# Replacements in a minibinder against a *Trichomonas vaginalis* DNA polymerase

The target is a DNA-directed DNA polymerase from *Trichomonas vaginalis*.

Target sequence: MLSDNMKQKSKKKLIADFDTVSLYPSAIARLYTLEGIPKVLKDEMLSTEYLMRHLFDDDQKEPIGEKFMSGFFVLIKITEIGIPRHFHLIVCDPELNPELNVPRSSNTCCLMYVDHITLQDLIKYQGVKCEVLQGYYYDGNRDMRIRDEVKKLFELKLKV

Starting binder sequence: MLRFTYPATDTDGRIFDADVTLREDPERGRATLIIESPEEYEIPGAALIGQVLPRVRQRLAEQ

All structures and changes in binding described here are computed predictions, unconfirmed by experiment.

## Design 1

How does L33V, in the binder's third strand, compare with the starting binder, our first reference?

Result: Predicted binding is essentially unchanged, and the reference stays. Like leucine, Val33 forms a backbone hydrogen bond with target Ala16 and rests against target Phe18, so a smaller aliphatic side chain appears sufficient.

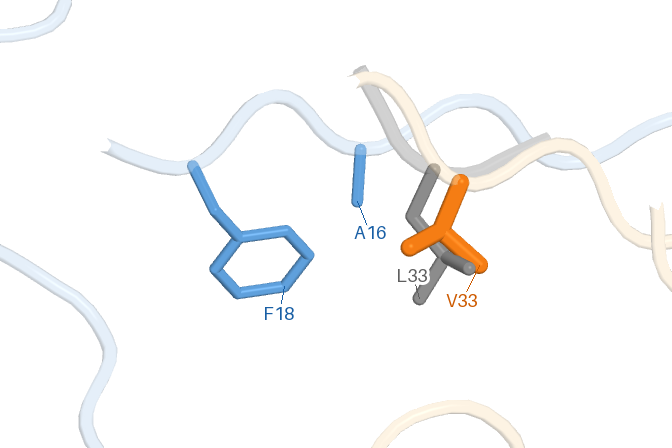
L33V beside target Ala16 and Phe18, with the old side chain gray, the new one orange and target residues blue. Throughout, dashed lines are the polar contacts of just the one model drawn; the text counts only contacts that most of the models share.

## Design 2

What does L48F/G50L do in the binder's helix?

Result: Computed binding goes down sharply, and both replacements are dropped. In the reference, Leu48 contacts target Leu14, while Gly50 grazes target Leu34, Phe73 and Tyr138. The variant cannot be placed reliably. Added bulk may crowd the helix away, but either replacement could be responsible.

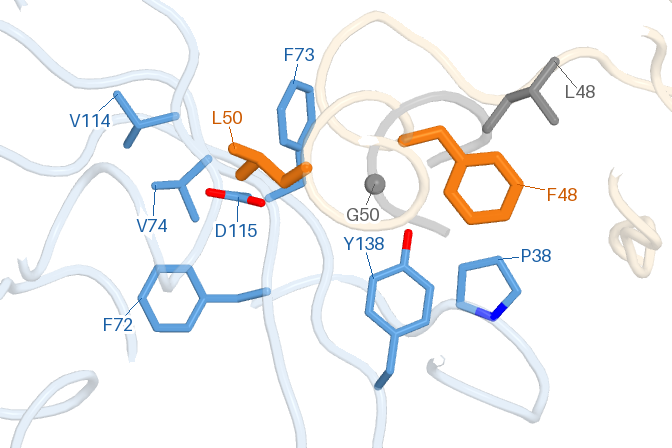
L48F/G50L overlaid on the reference pose, with target residues including Pro38, Phe73 and Tyr138.

## Design 3

What follows from L33K/L53F, which alters both the third strand and the helix?

Result: The pair is predicted to be very harmful and is set aside. Both original leucines lie against target Phe18, and Leu53 also meets target Asp115. With no dependable model of the new complex, a buried lysine charge and an oversized ring are both plausible causes.

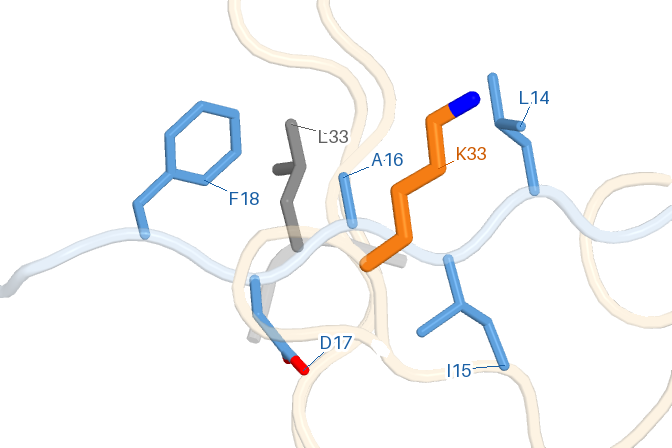
L33K overlaid on the reference pose, alongside target Leu14 through Phe18.

## Design 4

How does the binder respond to E24M/L33W, in its second and third strands?

Result: Predicted binding is greatly reduced, so the reference stands. There, Glu24 only brushes target Thr20, whereas Leu33 sits against target Phe18. Tryptophan may be too large for that spot, although the variant's placement is uncertain and the methionine's effect cannot be separated.

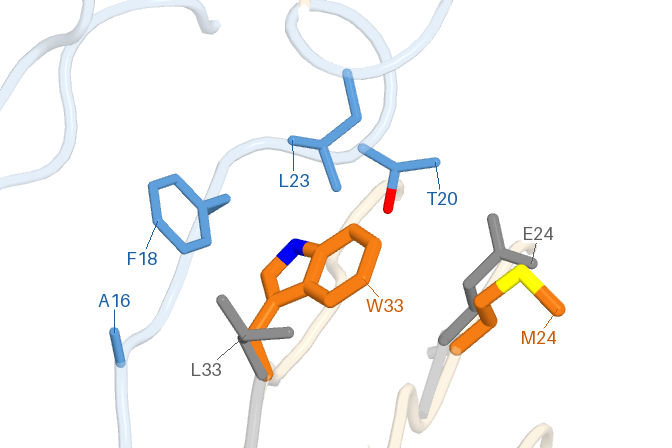
E24M/L33W overlaid on the reference pose near target Ala16, Phe18, Thr20 and Leu23.

## Design 5

What happens when L33I/S37T puts two beta-branched residues in the third strand?

Result: Computed binding goes up, and this design becomes the reference. Ile33 keeps the backbone bond to target Ala16 and the contact with target Phe18, while Thr37 keeps the backbone bond to target Lys12. Elsewhere, binder Glu42 gains a salt bridge to that lysine, and binder Glu36 and Ile49 reach target Lys11 and Ala16, respectively. Beta-branched residues favor strands and may steady this pairing, though neither replacement can be credited alone.

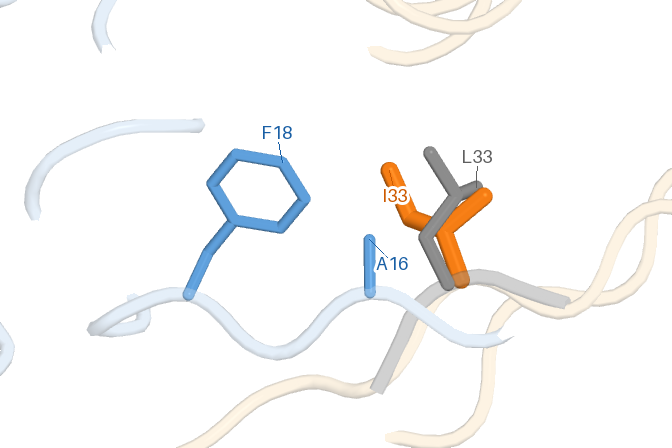
L33I with target Ala16 and Phe18.

## Design 6

Does shortening a helix side chain through L48V matter?

Result: The replacement is predicted to be harmful, and Leu48 stays. Valine still touches target Leu14, but binder Ile49 no longer does. Binder Ile34 also loses target Ile15, and the salt bridge from binder Glu42 disappears. Valine's shorter reach and poorer fit to helices may shift the surrounding packing.

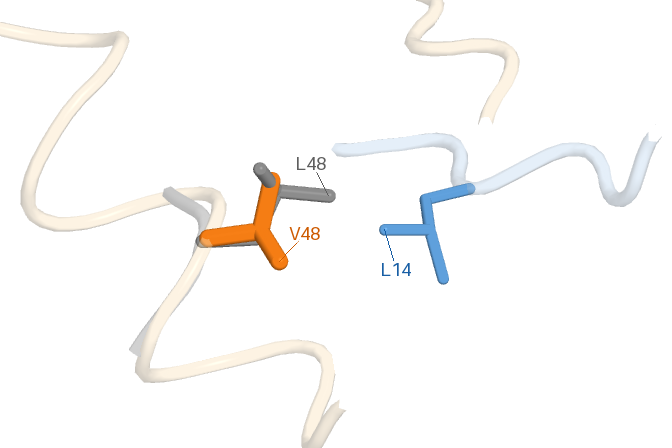
L48V next to target Leu14.

## Design 7

What is the effect of T32F/Q51F, adding rings to the third strand and the helix?

Result: Computed binding falls steeply, and neither is kept. Reference Thr32 hydrogen-bonds to target Asp17, and Gln51 meets target Tyr138 through packing and a backbone hydrogen bond. Phenylalanine cannot supply threonine's hydroxyl bond, but without a trustworthy structure the cause remains open.

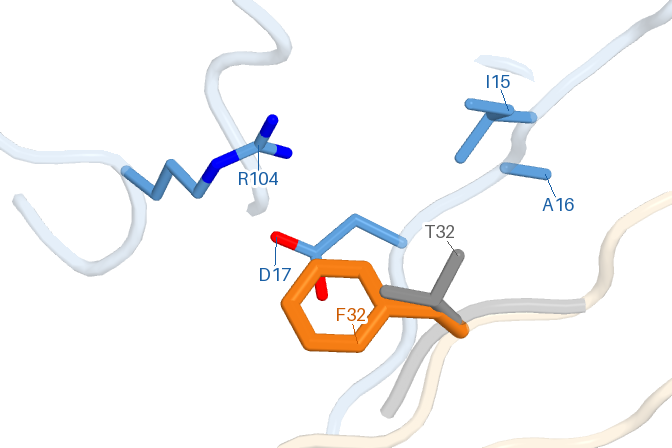
T32F among target Ile15, Ala16, Asp17 and Arg104.

## Design 8

How does E62W, near the binder's C terminus, fare?

Result: It is predicted to be harmless but no advance, so it is not adopted. Glu62 has no consistent partner in the reference, whereas Trp62 lies against target Ile146, Glu149 and Val150. Covering more surface at this end of the helix seems to add little.

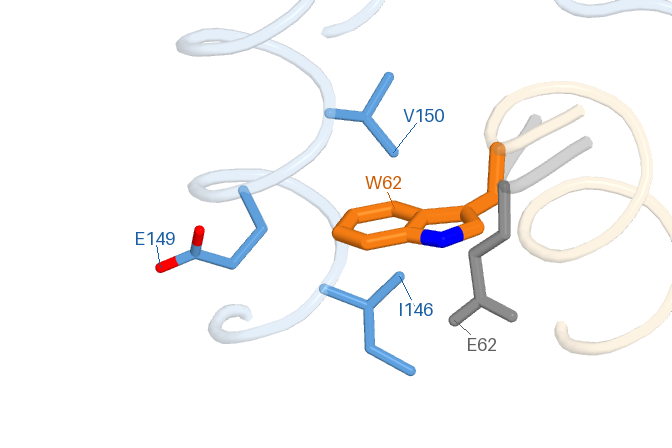
E62W with target Ile146, Glu149 and Val150.

## Design 9

What does G50Y do on its own in the helix?

Result: Predicted binding is severely reduced, and glycine is retained. Binder Gly50 lies just within reach of target Leu34, Phe73 and Tyr138, and the tyrosine variant finds no convincing arrangement. The helix probably passes too close to the target for a large side chain, which also fits design 2.

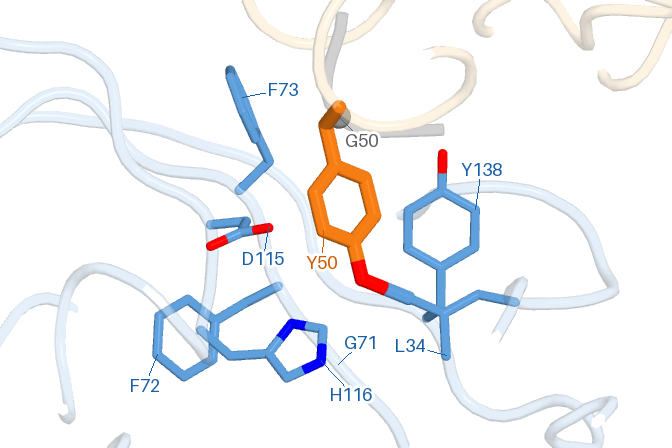
G50Y amid target residues including Leu34, Phe73, Asp115 and Tyr138.

## Design 10

What comes of G45F/A47F at the start of the helix?

Result: Together they are predicted to be highly harmful and are discarded. Reference Gly45 skims target Leu14. Ala47 nestles against target Pro38 and Tyr136, with a backbone hydrogen bond to target Tyr138. The new contacts cannot be established, but one or both rings likely obstruct this close approach.

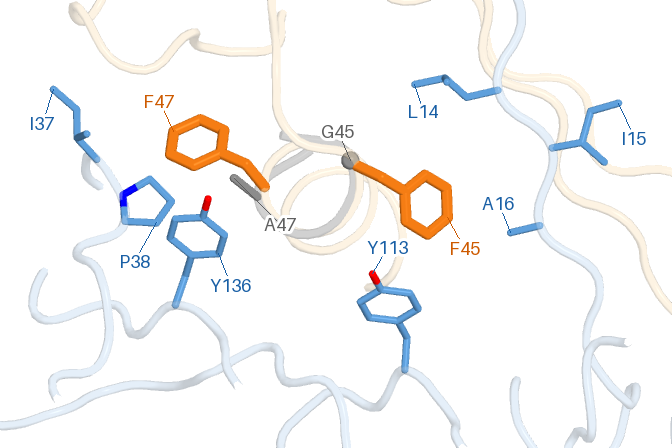
G45F/A47F near target residues including Leu14, Pro38 and Tyr136.

## Design 11

How does G29R/R30Q affect the beginning of the third strand?

Result: Predicted binding is improved, making this the new reference. Arg29 preserves glycine's backbone pairing with target Thr20. It adds a salt bridge to target Asp19, contacts with target Val21 and Phe87, and a hydrogen bond to the backbone of target His88. Gln30 hydrogen-bonds to target Asp17 and still touches target Arg104, without placing a like charge beside it. Either the added contacts or the relieved repulsion could explain the gain.

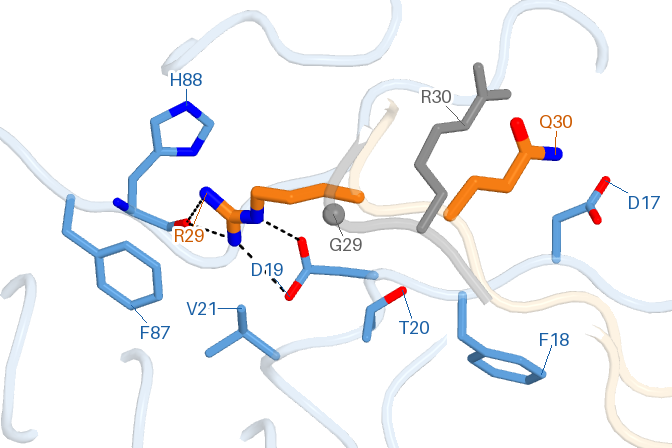
G29R/R30Q with target Asp17 through Val21, Phe87 and His88.

## Design 12

What does Y6M change in the binder's first strand?

Result: It is predicted to be helpful and joins the reference. Direct contacts do not explain this, since Tyr6 scarcely reaches target Leu34 and Met6 has no persistent target partner. Binder Leu22 and Val56 gain contact with target Leu23, while hydrogen bonds to target Tyr138 and Thr118 are lost. Repacking within the binder is one possibility.

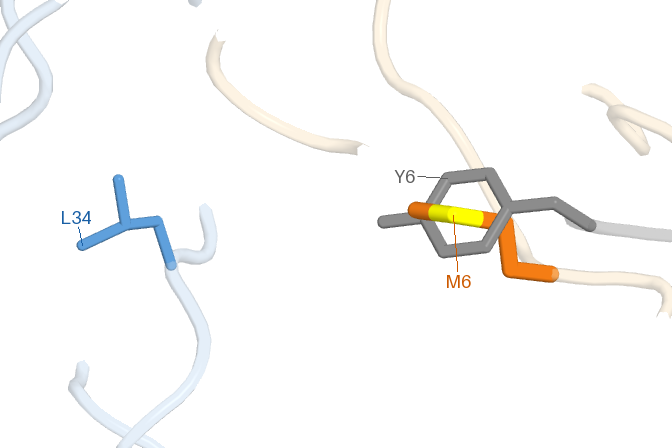
Y6M and target Leu34.

## Design 13

What is the consequence of R55K/V56A in the helix?

Result: Computed binding drops a long way, and the reference holds. Arg55 had leaned on target Thr33 and Val56 on target Leu23, but neither Lys55 nor Ala56 maintains a contact. Binder Leu22 also loses target Leu23, and binder Glu24 loses its hydrogen bond to target Tyr24. The shorter side chains may loosen this region despite some new contacts elsewhere, though their separate effects are unknown.

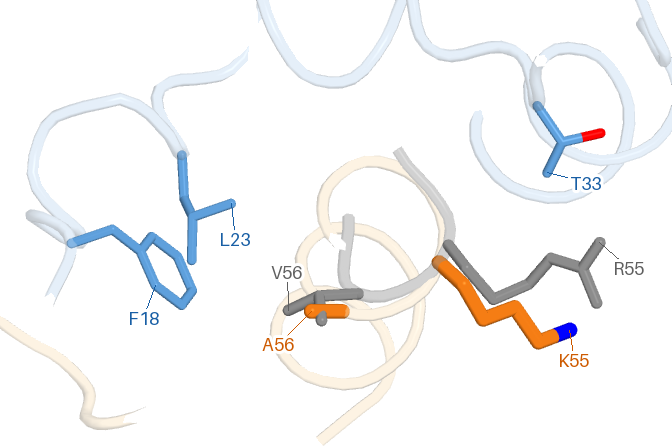
R55K/V56A with target Phe18, Leu23 and Thr33.

## Design 14

Does T32Y in the third strand make a difference?

Result: Predicted binding stays about level, and Thr32 remains. Tyrosine trades the hydrogen bond to target Asp17 for packing against the same residue. A ring can therefore fit here, which suggests, without proving, that Q51F is the larger problem in design 7.

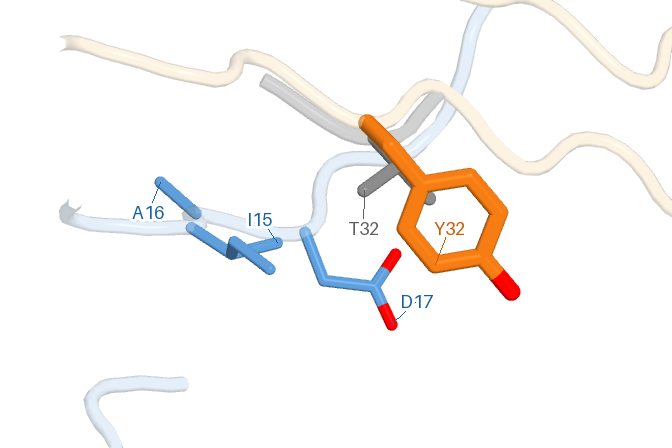
T32Y beside target Ile15, Ala16 and Asp17.

## Design 15

What if that tyrosine is combined with the original arginine, as Q30R/T32Y?

Result: The combination is predicted to be harmless, with no gain to carry forward. Arg30 replaces glutamine's hydrogen bond to target Asp17 with a salt bridge, perhaps offset by repulsion from target Arg104. Tyr32 lies across target Ile15 and Asp17. Since restoring Arg30 costs little, Arg29 looks the likelier source of the gain in design 11.

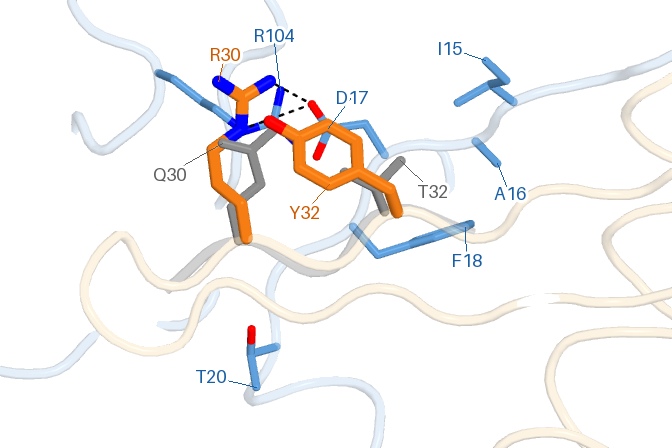
Q30R/T32Y near target residues including Ile15, Asp17 and Arg104.

## Design 16

How does Q30I/L53I, in the third strand and the helix, compare?

Result: Computed binding hardly moves, and the reference is kept. Ile30 exchanges the hydrogen bond to target Asp17 for packing, still touches target Arg104, and bonds through its backbone to target Thr20. Ile53 loses target Asp115 but retains target Phe18 and Phe73, apparently enough hydrophobic contact for this position.

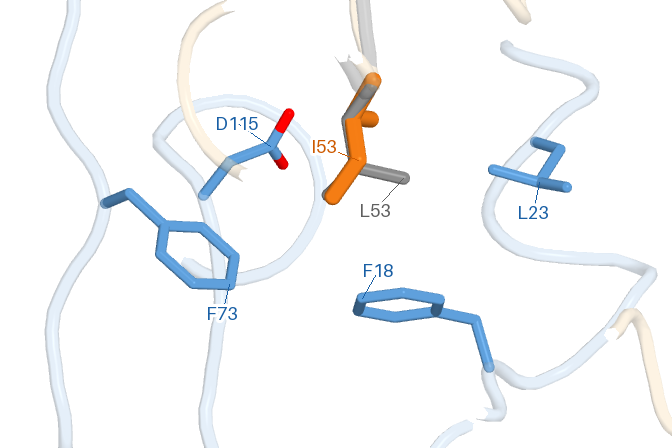
L53I among target Phe18, Leu23, Phe73 and Asp115.

## What the predictions favor

The best overall is design 12, carrying Y6M/G29R/R30Q/L33I/S37T. Its predicted binding is much improved over the start, and its interface is modelled with confidence.

Final binder sequence: MLRFTMPATDTDGRIFDADVTLREDPERRQATIIIETPEEYEIPGAALIGQVLPRVRQRLAEQ

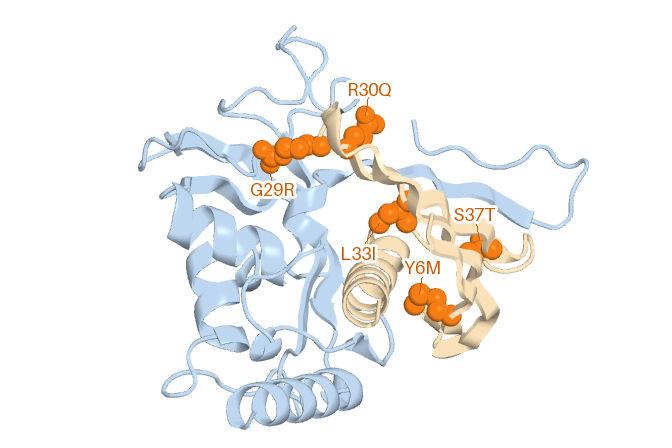
The final complex, with the target pale blue, the binder pale orange and side chains that differ from the start as orange spheres.

The predictions favor a binder strand whose positions 29, 31, 33, 35 and 37 pair with the target backbone from Thr20 to Lys12. Arginine suits binder position 29, where it reaches target Asp19. Position 33 suits a modest aliphatic side chain against target Phe18, with Ile33 and Thr37 favored as a pair. Positions 30 and 32 accept varied chemistry, and methionine is preferred to tyrosine at 6, apparently for indirect reasons.

Along the binder's helix, the models favor leucine over valine at 48, glycine at 50, and aliphatic residues at 49 and 53 against target Phe18 and Phe73. Binder Arg55 and Val56 are best kept together, facing target Thr33 and Leu23. Binder Arg57, never varied, supplies a salt bridge to target Asp115.

The clearest thing to avoid is bulk at binder position 50. Lysine or tryptophan at 33 and phenylalanine at 45, 47, 48, 51 or 53 are also suspect, although each appears only in a pair of replacements predicted to be very harmful.